Mutating a minibinder against PemK

The target is the growth inhibitor PemK from Thioalkalivibrio.

Target sequence: MRRGDIVTVAAPGAYGKPRPAVVIQGDSLNQADPSSTIVALMTSAPVDAPLLRLTVPANEETGLRTTSQVQVNRILTLPVAKVGQTIGRLNDRQMVELNRLLAVVIGLT

Starting binder sequence: MKIKIEAIIEIEDEKGGVYFVLANFKDKDGDEIKELMIVPKKDAKNDDEVLQVVLDQYKKDNPDNPAFQNAKKIEYKETDKGPEAKLVSN

Predicted complex (target, then binder):
């Protein structure tokens, strides 16, 4: 898996219903055979919070069934075994915006 | 599934600040999932309001989980053996 991949995850308390998430762990770590990964959760319940949300369309590239948002303020570390399958990925423009929002949220700006 | 709030950390900055909430979930297989949830201070003014934001989010995430749906609050306190958190339904 690579940074920017949209994956399904076994989120806590979800009773076996997988949730989409974006891989945000750096690829130097992803290439080092990690036991865990870092993701940002996605949701299809939109909220008007443009500093905390990245809107991502449903299409073949993203693999999403409905327009969703990356919850940039919700950062999960989970075992690789909790990652299901890669369903798509963000494009380059979405990655630039994702990186900008992450930097704002964690104070790197 | 067991939930633990490991810390609520208040961060001040020039723009008002945030709370960092460190949550840890253990599933039935013993696997550990950790979440850093960032709550802006405009959305919560104290630990109780922060935990209400957290609970409301977990209810939205887990509509089929009665432990979250029946809970009215997350009770959090520091103890001699470390921080404790539990879902309170009344």
């Amino acid at each position: 898996m690579r940074r920017g991949d949209i994956v399904t995850v076994a989120a806590p308390g979800a009773y076996g219903k997988p949730r989409p998430a974006v891989v945000i762990q750096g690829d130097s770590l992803n290439q080092a055979d990690p036991s865990s990964t870092i993701v940002a959760l996605m949701t299809s319940a939109p909220v008007d919070a443009p500093l905390l949300r990245l809107t991502v369309p449903a299409n073949e590239e993203t693999g999403l069934r409905t327009t969703s948002q990356v919850q940039v303020n919700r950062i999960l570390t989970l075992p690789v075994a909790k990652v299901g399958q890669t369903i798509g990925r963000l494009n380059d423009r979405q990655m630039v915006e994702l990186n900008r929002l992450l930097a704002v949220v964690i104070g790197l700006t | 599934m067991k939930i633990k709030i490991e810390a609520i950390i208040e961060i001040e900055d020039e723009k008002g600040g945030v709370y960092f909430v460190l949550a840890n979930f253990k599933d039935k297989d013993g696997d550990e999932i950790k979440e850093l949830m960032i709550v802006p201070k405009k959305d919560a003014k104290n630990d109780d309001e922060v935990l209400q934001v957290v609970l409301d989010q977990y209810k939205k995430d887990n509509p089929d989980n009665p432990a979250f749906q029946n809970a009215k609050k997350i009770e959090y306190k520091e103890t001699d053996k470390g921080p404790e958190a539990k879902l309170v339904s009344n």

All structures and binding outcomes here are computed predictions, not measurements.

The starting binder is our first reference, and the first mutant combines Glu35Tyr and Ile38Gln. Binder Glu35 forms a salt bridge with target Arg74 and touches Leu76, while Ile38 rests against target Asn73 and Val105. With these mutations in place, the binder is predicted to bind far worse. No reliable complex emerges, so we can only infer that the lost charge, the lost hydrophobic side chain or both matter.

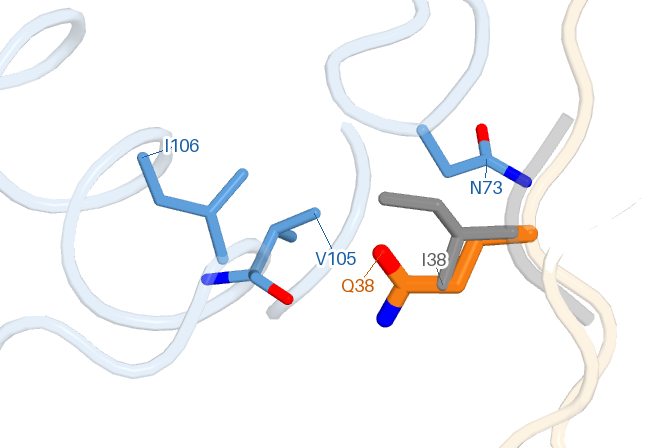
Ile38Gln, overlaid on the reference pose near target Asn73, Val105 and Ile106, with the old side chain gray, the new one orange and target residues blue. Each close-up shows one of several predicted models, with close polar atoms joined by dashes; only those that persist from model to model count as bonds in the text.

Next come Asp27Ser and Asn65Ile. Binder Asp27 pairs with target Lys82, and Asn65 hydrogen-bonds to the backbone of target Gly13 and touches Tyr15. Predicted affinity goes down. The placement is again uncertain, but serine lacks the charge and isoleucine the polar group behind these interactions.

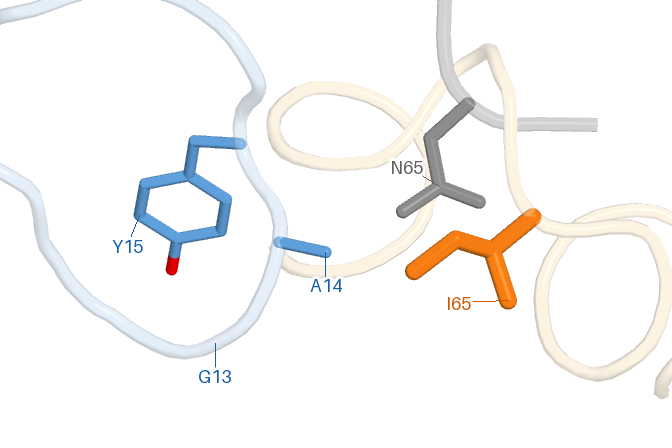
Asn65Ile beside target Gly13, Ala14 and Tyr15.

Glu32Lys, Leu36Glu and Gln57Glu follow. Binder Glu32 grazes target Thr77 to Pro79, Leu36 meets target Ile75 through both backbone and side chain, and Gln57 leans on target Arg74. Under these mutations, computed affinity moves sharply downward. There is no dependable pose, though a charge against hydrophobic Ile75 is a plausible cause.

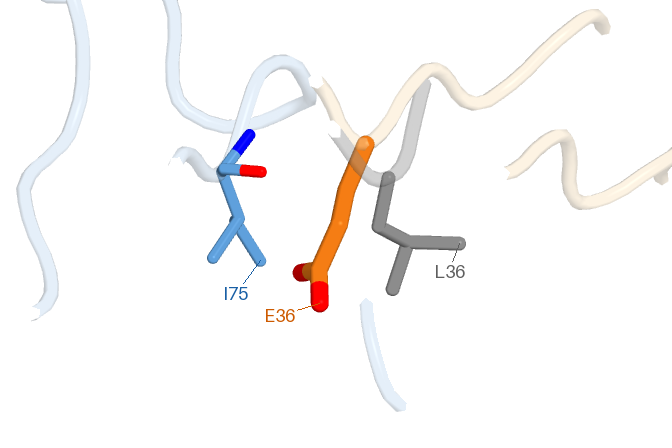
Leu36Glu, overlaid on the reference pose beside target Ile75.

Now consider Met1Ile, Glu35Ile and Asp64Ser. Binder Met1 touches target Pro12 and Gly13, Glu35 pairs with target Arg74, and Asp64 brushes target Tyr15. Introduced into the reference, the mutations produce a large loss in predicted binding. The contacts cannot be read with confidence, but removing Glu35's charge is again a suspect.

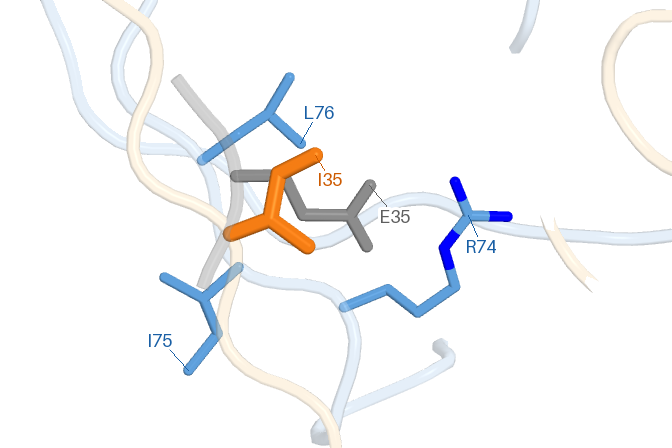
Glu35Ile beside target Arg74, Ile75 and Leu76.

Another mutant carries Asp27Gln, Lys34Gly and Gln57Glu. Binder Asp27 pairs with target Lys82, Lys34 makes a backbone hydrogen bond with target Thr77, and Gln57 lies against target Arg74. This binder is predicted to bind better and becomes the reference. Glu57 forms a salt bridge with Arg74 and a hydrogen bond with target Gln71, which may outweigh Gln27's weaker contact with Lys82. Gly34 keeps the backbone bond, and binder Asp31 reaches target Pro79. Gln57Glu also appeared in a much poorer mutant, so its companions matter.

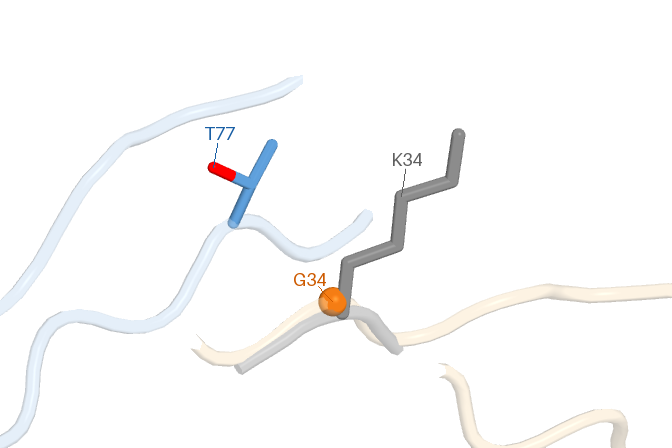
Lys34Gly beside target Thr77.

Asn62Phe comes with Glu78Gln. Binder Asn62 touches target Gly13 and hydrogen-bonds to the backbone of Ala14, while Glu78 has no stable contact. Predicted affinity falls. Phe62 lies against target Pro12 and Gly13 but cannot make that hydrogen bond, and binder Asn65 loses its hold on target Gly13 and Tyr15. This target loop seems to prefer small polar partners here.

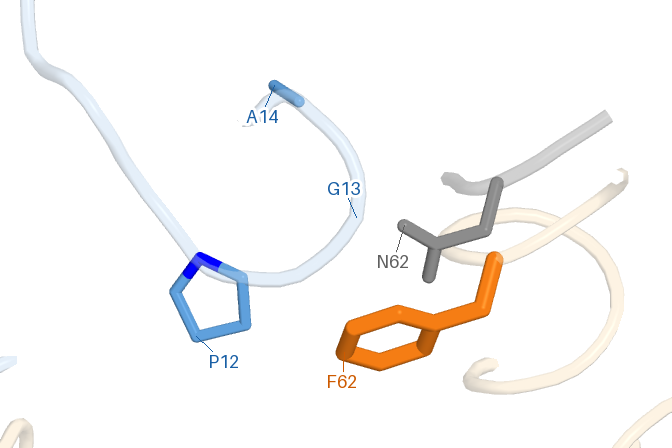
Asn62Phe beside target Pro12, Gly13 and Ala14.

Glu12Asp, Asp13Asn and Ala23Met alter binder residues with no lasting target contact. Computed affinity moves upward, and this mutant becomes the reference. The new residues also stay clear of the target, although binder Asp61 now touches target Arg19. The contacts offer no clear explanation.

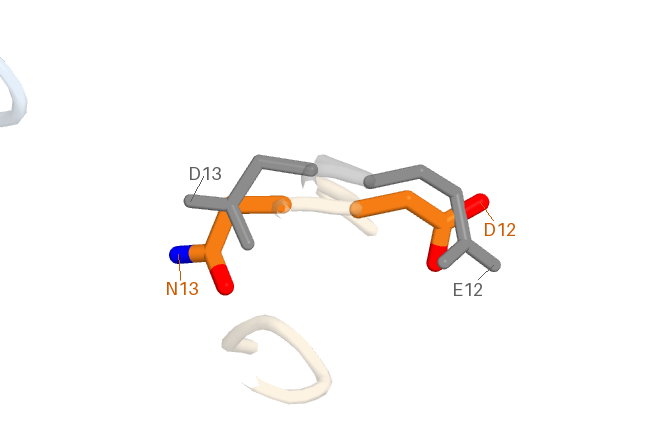
Glu12Asp and Asp13Asn, with no target residue close enough to draw.

Next are Lys15His and Gln27Met. Binder Lys15 makes no consistent contact, and Gln27 only skims target Pro12 and Lys82. The pair produces a gain in predicted binding and is carried forward. Met27 settles against Pro12 and binder Phe20 against target Ile106, while His15 has no stable contact and Asp61 leaves Arg19. The added hydrophobic contact may account for the gain.

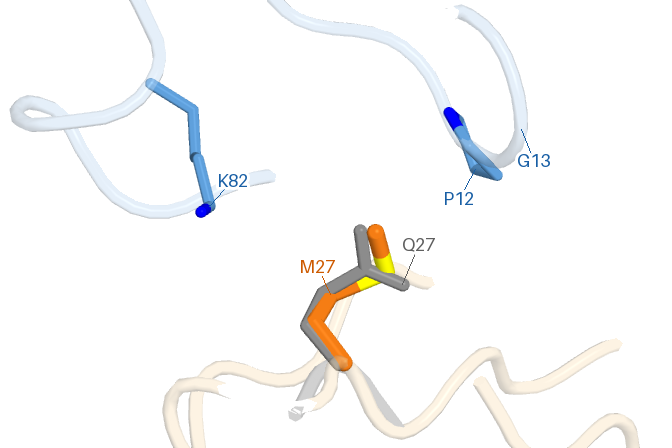
Gln27Met near target Pro12, Gly13 and Lys82.

Ile5Val, Glu10Pro and Lys81Asp affect binder positions without a persistent target contact. With them in place, the binder is expected to bind about the same, and the reference stays. The replacements make no such contact either, which may explain their tolerance.

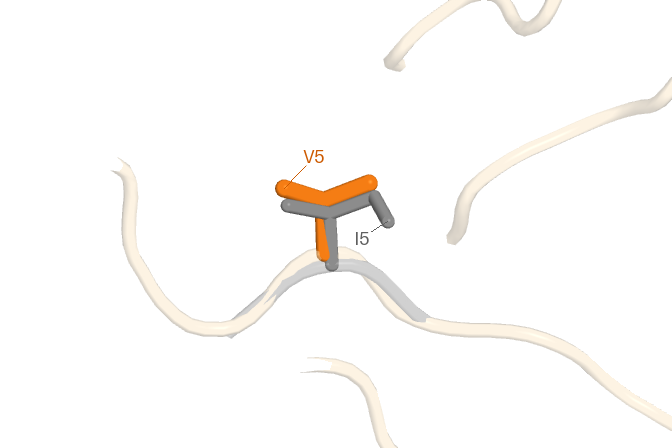
Ile5Val, with no target residue close enough to draw.

Lys4Phe and Glu14Pro likewise replace binder residues that do not regularly touch the target. Predicted affinity rises, giving a new reference. Phe4 stays off the interface and Pro14 just grazes target Thr109. Proline might stiffen its loop, but the contacts do not explain the gain.

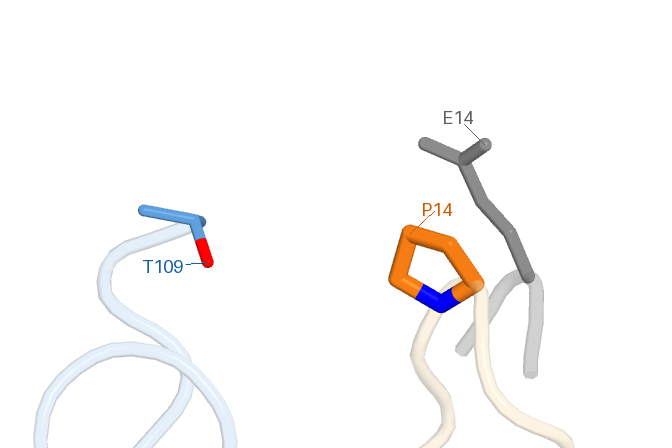
Glu14Pro near target Thr109.

The next mutant combines Glu35Met, Ile38Val and Asn65Thr. Binder Glu35 pairs with target Arg74, Ile38 sits against target Asn73 and Val105, and Asn65 now hydrogen-bonds to both target Gly13 and Tyr15. Modelled affinity moves far downward. Val38 keeps its partners, but Met35 touches only target Leu76 and Thr65 loses the hydrogen bonds. Binder Glu57 swaps Arg74 for target Arg53, and Asn62 leaves target Gly13 and Ala14. The polar network appears to unravel.

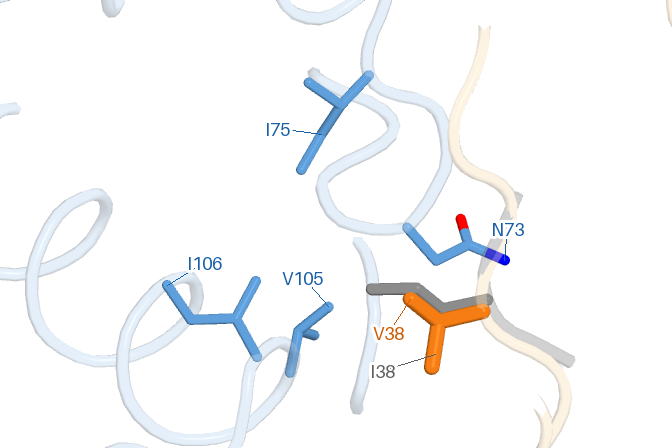
Ile38Val among target Asn73, Ile75, Val105 and Ile106.

Now take His15Asn, Asn46Asp and Asn65Asp. In the current reference, binder His15 touches target Val104, Asn46 has no stable contact, and Asn65 bonds to target Gly13 and Tyr15. The mutations produce a loss in predicted binding. Asp65 still touches Tyr15 but loses the hydrogen bonds, perhaps because it lacks asparagine's donor group. Asn15 leaves Val104, binder Phe20 leaves target Ile106, and Glu35 no longer nestles against Arg74.

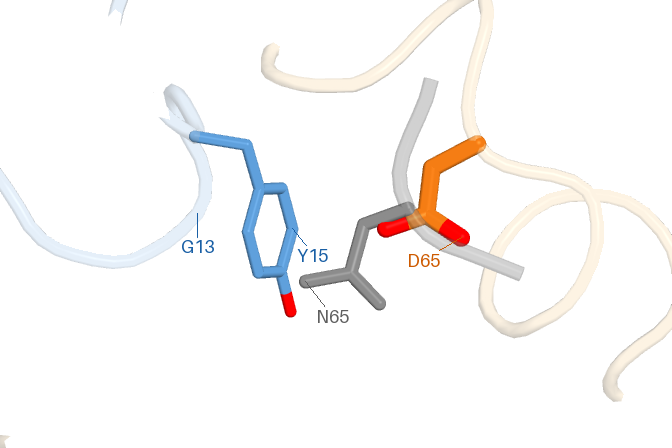
Asn65Asp beside target Gly13 and Tyr15.

Ile33Leu, Gly34Ala and Leu36Ala all lie on the binder strand that pairs with the target. Ile33 touches target Pro12, Leu76 and Leu78, while Gly34 and Leu36 make backbone bonds with target Thr77 and Ile75. This binder is predicted to bind worse. The backbone bonds survive, but Ala36 loses side-chain contact with Ile75, Leu33 trades Leu76 for target Pro79 and Lys82, and binder Glu35 also leaves Leu76. Strand pairing apparently needs well-fitted side chains too.

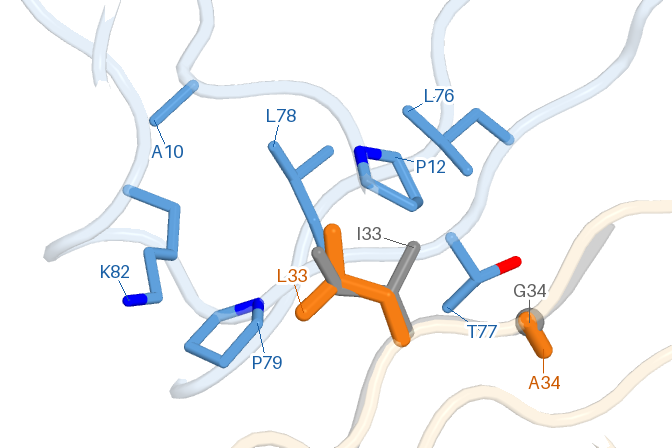
Ile33Leu and Gly34Ala near target Pro12, Leu76, Thr77, Leu78, Pro79 and Lys82.

Glu35Tyr returns, this time with Ile38Leu. Binder Glu35 holds its salt bridge to target Arg74, and Ile38 contacts target Asn73 and Val105. Predicted affinity drops steeply. Tyr35 hydrogen-bonds to Arg74 and touches target Ile75 and Leu76, while Leu38 additionally reaches target Ile106. Binder Pro66 gains target Tyr15 as Asn62 slips off Gly13. The extra contact probably cannot replace the charge pair, though leucine's shape may also contribute.

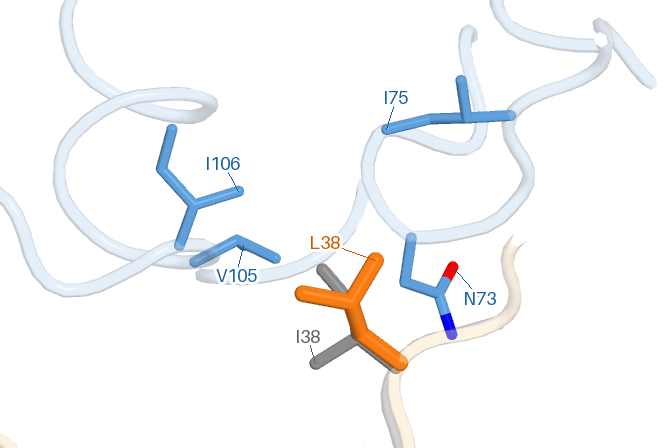
Ile38Leu among target Asn73, Ile75, Val105 and Ile106.

Asp31Leu and Glu57Gln change binder residues that form salt bridges with target Lys82 and Arg74, respectively. Computed affinity moves downward. Leu31 still lies against target Pro79 and Lys82, and Gln57 against Arg74, but the salt bridges are gone. This suggests that charge matters in at least one of these positions.

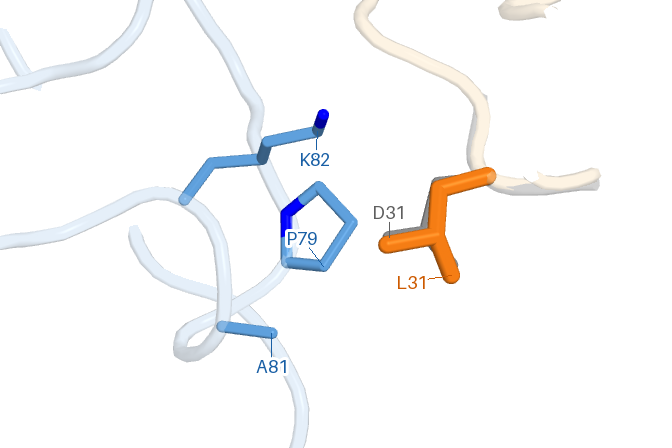
Asp31Leu beside target Pro79, Ala81 and Lys82.

Phe25Leu is combined with Ile38Val and Phe68His. Binder Phe25 rests on target Pro12, Ile38 on target Asn73 and Val105, and Phe68 brushes target Gly13. The mutations produce a large loss in predicted binding. Leu25 and Val38 keep their partners, His68 has none, and binder Ile33 gains target Lys82. However, binder Glu35 fits less closely against Arg74, and Asn62 and Asn65 lose their hydrogen bonds to the target backbone. Smaller side chains may leave these neighbors less well supported.

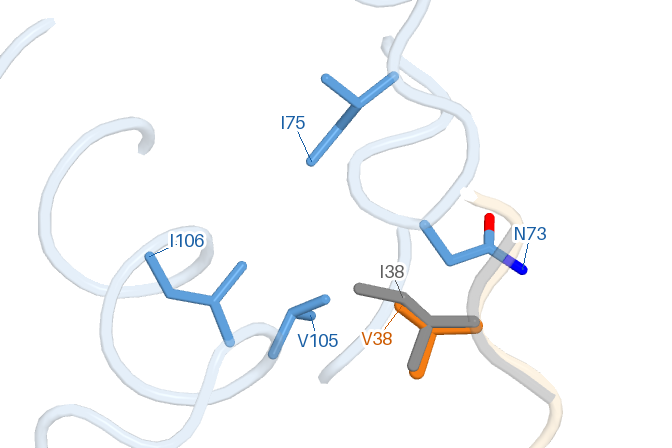
Ile38Val beside target Asn73, Ile75, Val105 and Ile106.

The best design is the reference established by Lys4Phe and Glu14Pro. It also carries Glu12Asp, Asp13Asn, Lys15His, Ala23Met, Asp27Met, Lys34Gly and Gln57Glu. It has a confidently modelled interface and is predicted to bind far better than the starting binder.

Final binder sequence: MKIFIEAIIEIDNPHGGVYFVLMNFKMKDGDEIGELMIVPKKDAKNDDEVLQVVLDEYKKDNPDNPAFQNAKKIEYKETDKGPEAKLVSN

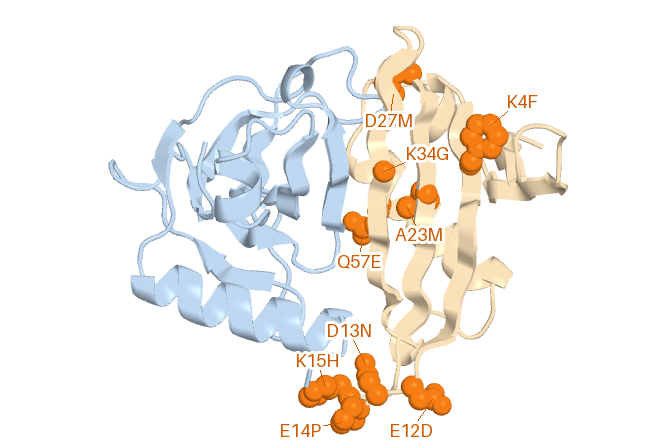
The final complex, with the target pale blue, the binder pale orange and side chains that differ from the start as orange spheres.

For this target, the predictions favor a binder strand whose positions 34, 36 and 38 make backbone bonds with target Thr77, Ile75 and Asn73. Glycine suffices at 34, while the hydrophobic Ile33, Leu36 and Ile38 cover target Leu76 and Leu78, Ile75, and Val105, respectively. At the edges, binder Phe25 meets target Pro12, and His15 and Phe20 meet target Val104 and Ile106.

They also favor acidic side chains facing the target's positive charges: binder Glu35, Glu57 and Asp61 around Arg74, Asp29 and Asp31 at Lys82, and Asp64 at Lys17. Asparagines at binder positions 62 and 65 suit the target loop from Gly13 to Tyr15.

The predictions argue against neutralizing Glu35, reshaping Ile38, shrinking or charging Leu36, and replacing either asparagine. Every mutant altered at 35 or 38 is predicted to bind far worse, although mutations always come in groups, so each position's share remains an inference.